Researcher: The most distinctive feature of this site is an exposed tyrosine, right beside a phenylalanine near the end of a helix. The target is a stress responsive alpha-beta barrel domain-containing protein from Sphingomonadaceae, and the binder is a 68-residue minibinder. These are the starting sequences.
Target: MTTTPLQAAHTAVACWKLNEDNTEAHAAELSGAIEAQIDIPGVVAVEHGPRIAAVDWEGPDKDFDYAMIVRFADLQSVRAYPSHPLHQQLIGTIFYVGDGEVRWYWLDC
Starting binder: NNYKGLSRVELERVIAREAIREIMSESLDELAEALQADDPQEAYFKAAKKIGKPIREKVAERMKEALQ
What does that tyrosine meet?

Modeller: It is the target's Y96, and both binder helices reach it: A16 and I20 from helix 1, I55, R56 and V59 from helix 2. The target's F95, next door, meets A48 and I51. At one edge, the binder's R13 and R17 face the target's acidic E29; at the other, F45 and K49 meet E101. Every structure and every change in binding here is computed by a structure prediction model; nothing is measured.

Researcher: The starting design is the first incumbent. Should I prioritize K49M, in helix 2, when choosing which binders to make?

Modeller: No particular reason to; predicted binding is about unchanged, so the incumbent stays. K49 forms a salt bridge with the target's E101, and M49 has no steady contact. Methionine can't replace that charge pairing, so the salt bridge probably contributes little here.

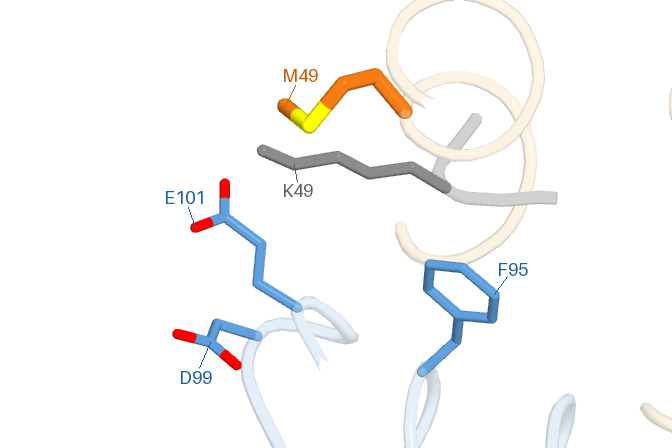
K49M near the target's F95, D99 and E101, with the old side chain gray, the new one orange and the target residues blue. Here and below, any dashes link polar atoms that lie close in one sampled model; the description keeps to bonds found in a majority of the models.

Researcher: Say what A48G plus K53R, both in helix 2, does to the interaction with the target.

Modeller: It tightens the interaction, by prediction, and this mutant becomes the incumbent. A48 packs against the target's F95, while G48 only grazes it. Neither K53 nor R53 has a steady target contact. The contacts don't explain the gain, though the smaller residue may ease crowding beside F95. The two mutations arrive together, so neither earns the credit alone.

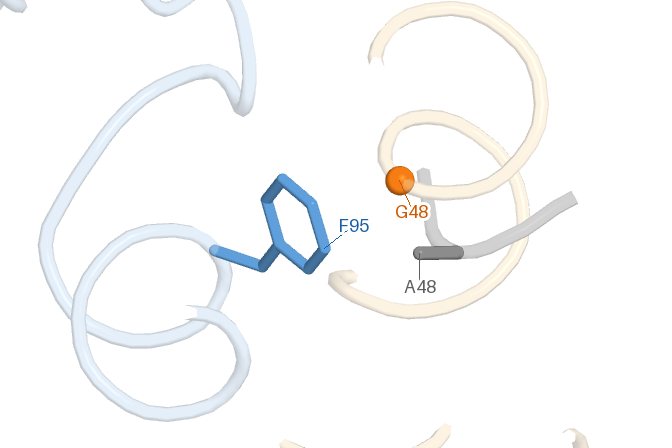
A48G beside the target's F95.

Researcher: K4E is in the loop before helix 1, and F45V is in helix 2. Together, are they a help, a hindrance, or neither for binding the target?

Modeller: A help, according to the model, and both are carried forward. V45 keeps the contact with the target's E101 that F45 makes, using a smaller, non-aromatic side chain. Position 4 has no steady contact before or after. K49 also regains its salt bridge with E101, but K49M suggests that this matters little. The contacts leave the gain largely unexplained.

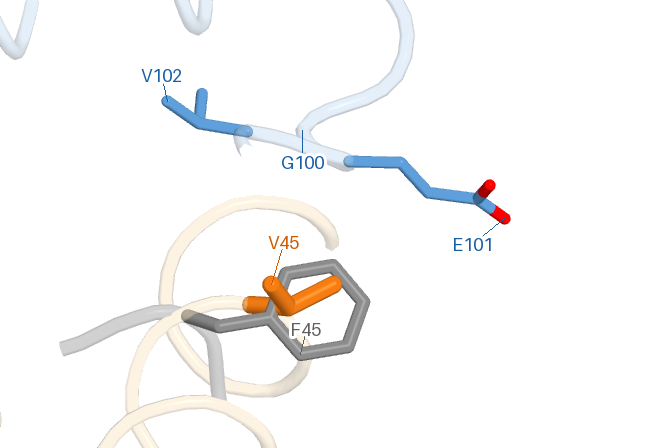
F45V near the target's G100, E101 and V102.

Researcher: For the V9T and G48N mutant, with one mutation in each helix, which way does binding to the target move?

Modeller: Sharply downward: predicted binding deteriorates, and the incumbent stays. V9 packs on the target's E24 and A25, but T9 keeps only A25. N48 still just brushes F95. Elsewhere, M24 loses F95 and V45 loses E101. Threonine is more polar than valine, which may suit the A25 patch less well, but the pair can't be separated.

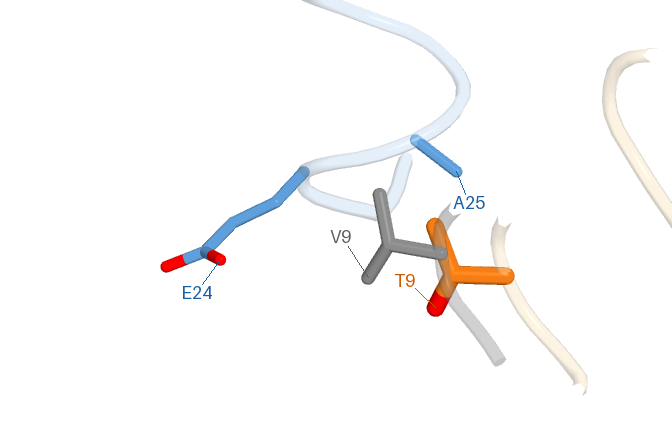
V9T near the target's E24 and A25.

Researcher: Is R21H in helix 1, together with Q41I in helix 2, an upgrade?

Modeller: No, a steep downgrade in the predictions, so neither is kept. The contacts say little about why. R21 and H21 both merely skim the target's Q89. Q41 sits at the fringe near V102, R103 and W104, and I41 stays near W104 alone. Such small differences don't account for so large a fall.

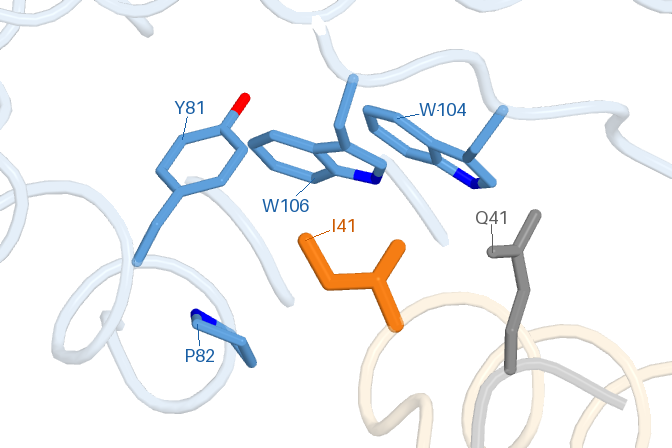
Q41I near the target's Y81, P82, W104 and W106, with the old binder laid onto the new pose.

Researcher: Tell me whether I55P, a single mutation in helix 2, gains or loses affinity for the target.

Modeller: It loses a great deal of predicted affinity, and the incumbent stays. I55 packs on the target's Y96; with P55, the model no longer places the binder with confidence. Proline fits poorly inside a helix, so the likely problem is the helix that carries the side chain as well as the lost isoleucine.

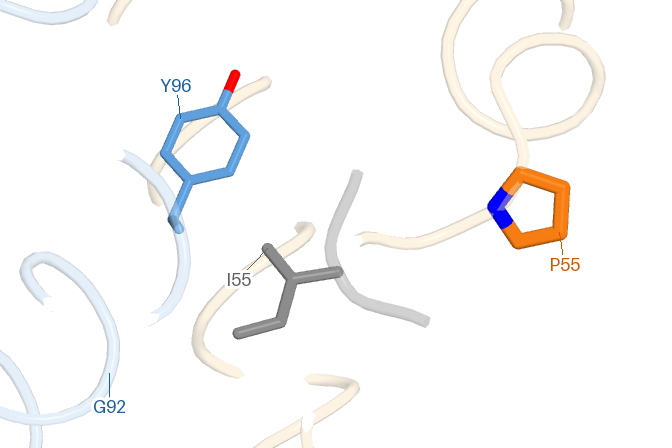
I55P near the target's G92 and Y96, with the variant laid onto the earlier design's pose.

Researcher: Should I prioritize the R13W and I20T mutant, with both changes in helix 1?

Modeller: No, deprioritize it; predicted binding falls heavily, and the incumbent stays. R13 forms a salt bridge with the target's E29, and its side chain hydrogen-bonds to the backbone of A28. W13 packs on A28 and E29 but has no charge to offer. T20 keeps Q89 and G92 but drops T93 and Y96, which I20 also covers. R17 loses E29 too. Losing positive charge and nonpolar surface together plausibly hurts, in unknown shares.

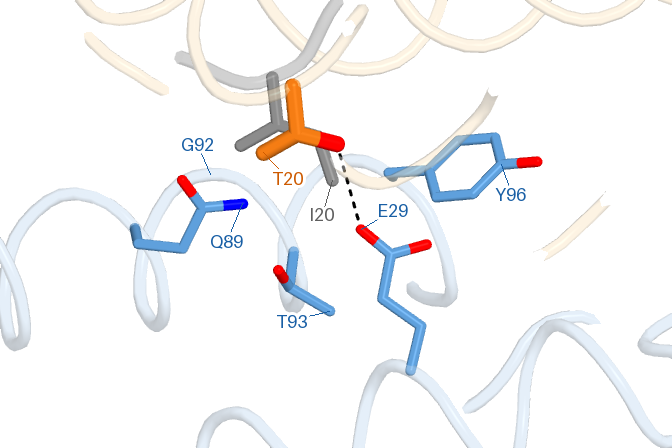
I20T near the target's E29, Q89, G92, T93 and Y96.

Researcher: What does E12R in helix 1, paired with V45H in helix 2, do to the interaction?

Modeller: It loosens the interaction severely in the model, so the incumbent holds. E12 packs on the target's A25, whereas R12 only glances off H26 and Y96. V9 and R13 also let go of A25, and R13 loses its hydrogen bond to the A28 backbone. H45 keeps E101. The larger, oppositely charged R12 may disturb its neighbors, though V45H could share the blame.

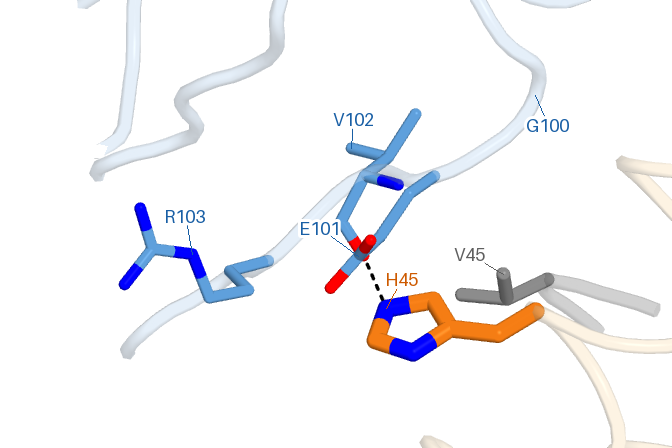
V45H near the target's G100, E101, V102 and R103.

Researcher: Could you give me your verdict on M24P in helix 1 with G48Y in helix 2: a help, a hindrance, or neither?

Modeller: A serious hindrance, by prediction, and neither mutation is kept. M24 packs on the target's I91, G92 and F95, while G48 only grazes F95 and G100. With the two replacements, the binder has no reliable placement. Proline in mid-helix is a likely culprit, and a bulky tyrosine where glycine sits may add to it; this mutant can't divide the blame.

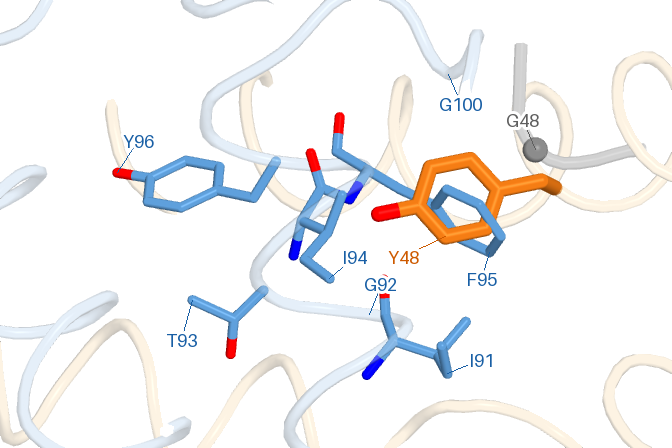
G48Y near the target's I91, G92, T93, I94, F95, Y96 and G100, with the variant laid onto the earlier design's pose.

Researcher: For R13Y in helix 1 plus R56A in helix 2, what is the direction of any change in binding?

Modeller: Strongly downward: modelled binding deteriorates, and the incumbent stays. Y13 still packs on the target's E29 but loses A25, A28, the salt bridge and the hydrogen bond to A28's backbone. A56 still packs on Y96, as R56 does. M24 loses F95. The missing positive charge opposite E29 is a reasonable suspect, but R56A is present too.

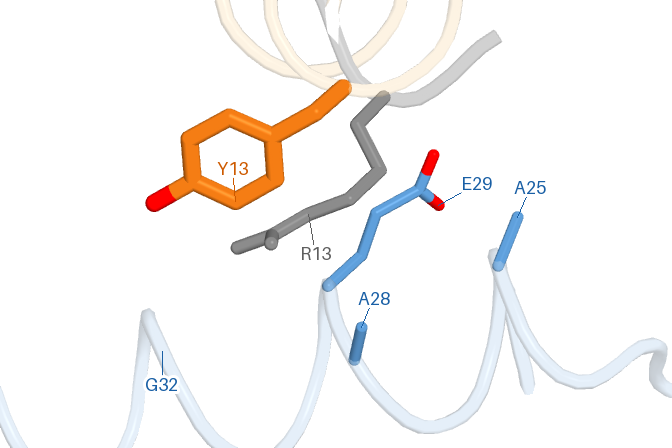
R13Y near the target's A25, A28, E29 and G32.

Researcher: Is the mutant with N2S, in the first loop, and M24Y, in helix 1, an upgrade?

Modeller: No, a drastic downgrade in the predictions, so the incumbent stays. N2 has no steady target contact, while M24 packs on the target's I91, G92 and F95. The model can't settle on a bound arrangement for this mutant. Tyrosine is bulkier and more rigid than methionine, so M24Y looks the likelier cause, without proof.

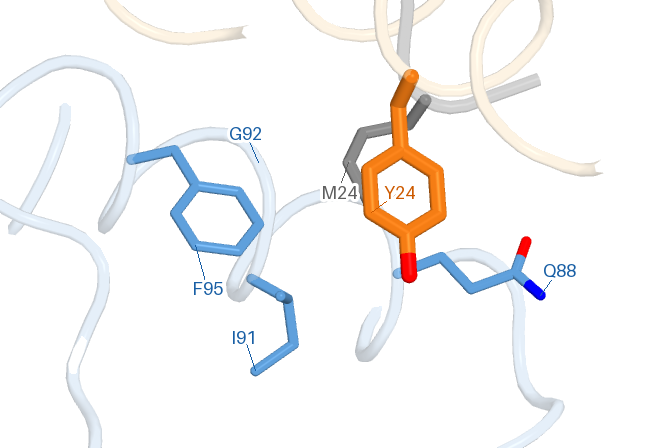
M24Y near the target's Q88, I91, G92 and F95.

Researcher: Does L31R, alone in helix 1, gain or lose affinity for the target?

Modeller: It loses affinity, by a clear margin in the predictions, and the incumbent stays. L31 packs on the target's F95; R31 leaves it and only brushes Q88. This is a single mutation, so the loss belongs to it. A charged side chain is probably a poor substitute for a nonpolar one beside an aromatic ring.

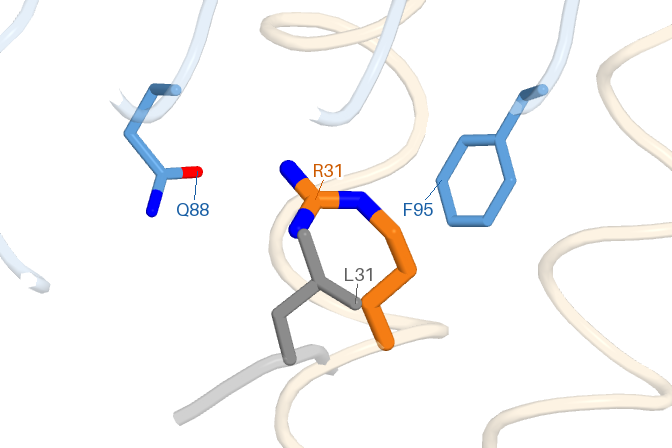
L31R near the target's Q88 and F95.

Researcher: Should I prioritize Q36A, near the end of helix 1?

Modeller: Yes, prioritize it; predicted binding rises, and Q36A joins the incumbent. Position 36 has no steady target contact before or after. Elsewhere, R56 gains a side-chain hydrogen bond to the backbone of the target's F95, while K49 loses its salt bridge with E101. Alanine favors helices, so the benefit may come through the binder's own fold, but the contacts don't show that.

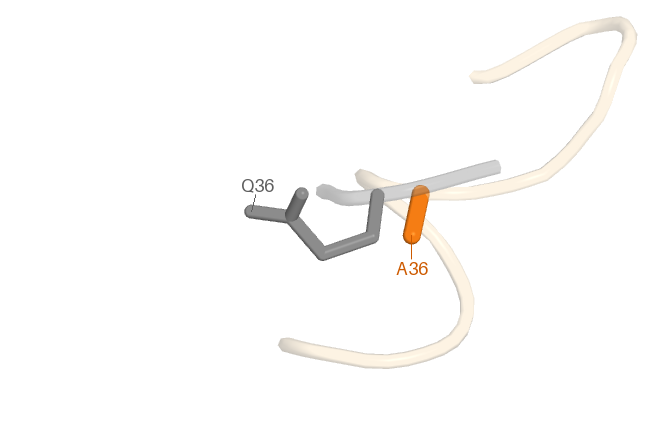
Q36A, with no target residue close enough to be drawn.

Researcher: Say what R17K with I20L, both in helix 1, does to the interaction.

Modeller: It loosens the interaction drastically, by prediction, so neither is kept. R17 has a salt bridge with the target's E29 and a hydrogen bond from its own backbone to Q89. I20 packs on Q89, G92, T93 and Y96. With K17 and L20, no trustworthy bound pose remains. Both swaps look conservative, since charge and nonpolar character are kept, so shape may matter here; which swap does the damage is unknown.

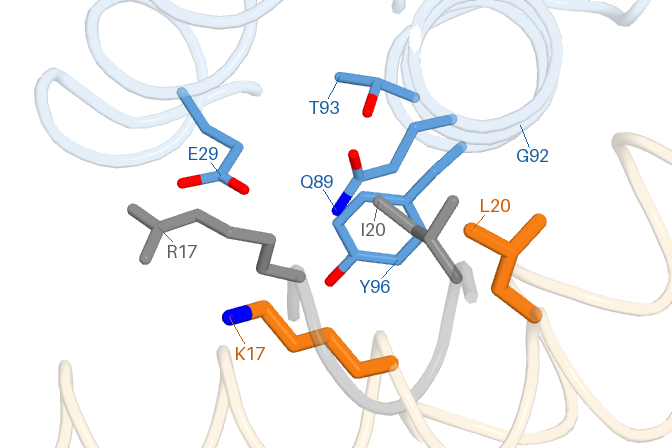
I20L and R17K near the target's E29, Q89, G92, T93 and Y96.

Researcher: P54I is in helix 2, just before I55. Is it a help, a hindrance, or neither?

Modeller: A help, the model says, and it's carried forward. Neither P54 nor I54 has a steady target contact, so the gain isn't a new touch. Removing a proline probably lets the helix run more regularly, which would steady the neighbors that do meet Y96.

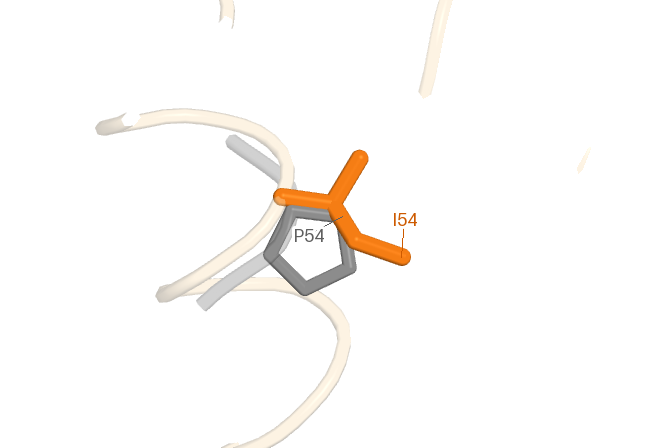
P54I, with no target residue close enough to be drawn.

Researcher: Which way does binding move for L28Y in helix 1 plus Y44W in helix 2?

Modeller: No clear direction: predicted binding is about the same, and the incumbent stays. Y28 loses the contact L28 has with the target's Q88. W44 keeps Y44's packing on F95, adds I91, and hydrogen-bonds through its side chain to G100's backbone. K49 loses D99, and R56 loses its hydrogen bond to F95's backbone. The gains and losses may roughly cancel.

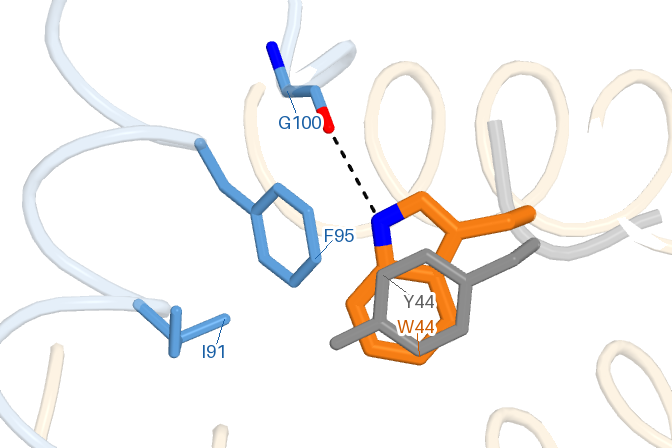
Y44W near the target's I91, F95 and G100.

Researcher: Is V45Q with I51V, both in helix 2, an upgrade?

Modeller: No, more of a sidegrade; the predictions barely separate it from the incumbent, which stays. Q45 still packs on the target's E101, and V51 still packs on F95. R56's hydrogen bond to F95's backbone disappears, without visible cost. Valine is nonpolar like isoleucine, which probably explains why F95 stays covered.

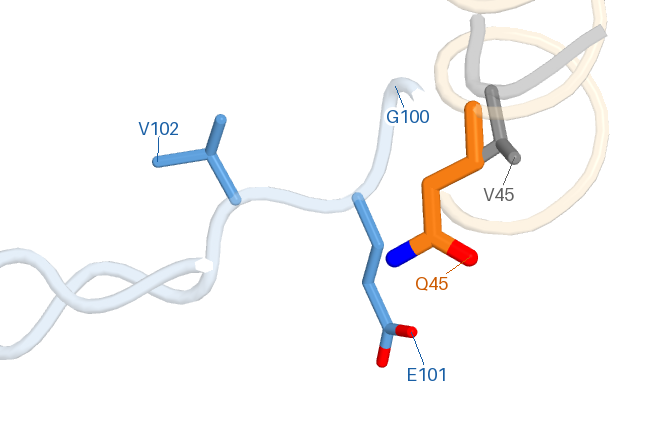
V45Q near the target's G100, E101 and V102.

Researcher: Does R56E, a lone mutation in helix 2, gain or lose affinity?

Modeller: Neither; computed affinity is about unchanged, and the incumbent stays. R56 packs on the target's Y96 and hydrogen-bonds to the backbone of F95 and Y96. E56 loses those hydrogen bonds but still packs on Y96. That contact seems to be enough, even with the charge reversed.

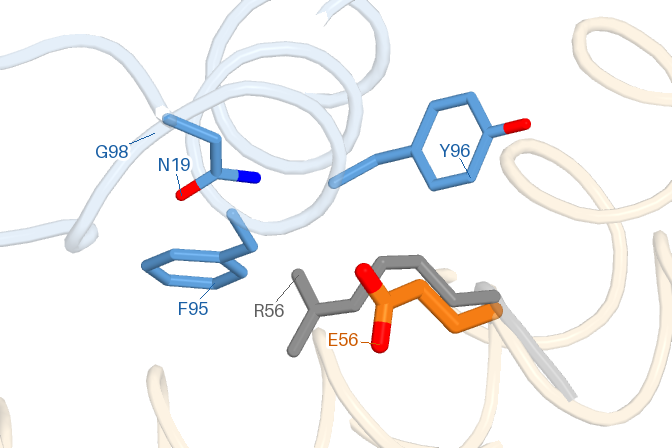
R56E near the target's N19, F95, Y96 and G98.

Researcher: Should I prioritize V45P with G48N, both in helix 2?

Modeller: No, deprioritize it; predicted binding falls clearly, and the incumbent stays. P45 still packs on the target's E101. N48 even gains packing on F95 and G100, plus a side-chain hydrogen bond to G100's backbone. Yet Y44 loses F95, and R56 loses its hydrogen bond there. Proline may strain the helix, outweighing the new contacts, though G48N isn't cleared.

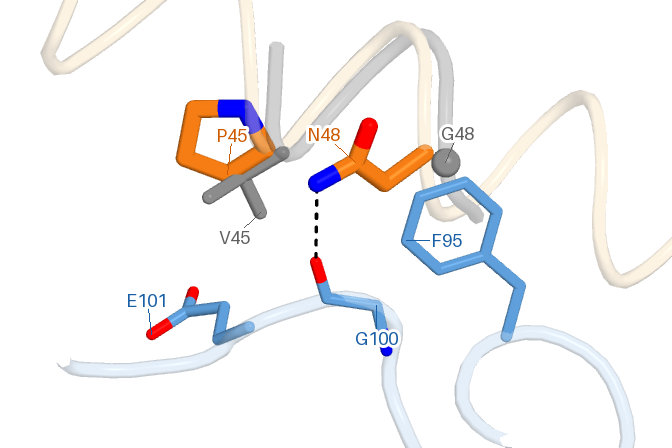
G48N and V45P near the target's F95, G100 and E101.

Researcher: Which design stands as the overall best?

Modeller: The incumbent with K4E, Q36A, F45V, A48G, K53R and P54I. It is predicted to bind far better than the starting design, with a confident interface, though whether it really binds is unknown.
Final binder: NNYEGLSRVELERVIAREAIREIMSESLDELAEALAADDPQEAYVKAGKKIGRIIREKVAERMKEALQ

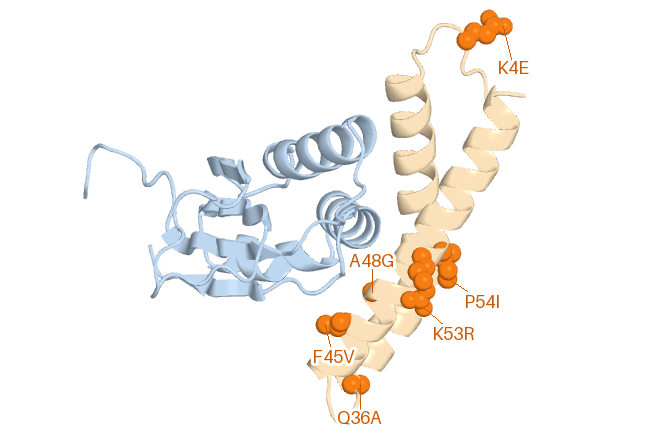
The whole final complex, with the target pale blue, the binder pale orange, and the side chains that differ from the start shown as orange spheres.

Researcher: So what does this target want from a binder?

Modeller: The predictions favor a nonpolar core over the target's F95 and Y96. On the binder, I20, M24 and L31 in helix 1 and I51 and I55 in helix 2 supply it. L31R and I55P each fail alone. Position 24 fails as proline and as tyrosine, though always with a partner mutation, while I51V appears tolerable.

At the acidic edge, the predictions favor arginine at 13 and 17, facing E29. Every change tried there loses badly, but always in company, so this is a strong hint rather than proof. V9 and E12 beside A25 carry the same caution.

Helix 2 has looser spots. K49's salt bridge and R56's hydrogen bonds look dispensable. Position 45 accepts valine, and glutamine does no apparent harm, while histidine and proline appear only in losing pairs. Position 48 seems best kept small: asparagine and tyrosine also appear only in losing pairs.

Avoid proline within the helices and charge against F95. And look beyond direct contacts: Q36A and P54I each improve the prediction without touching the target, so a well-formed binder helix may matter as much as another contact.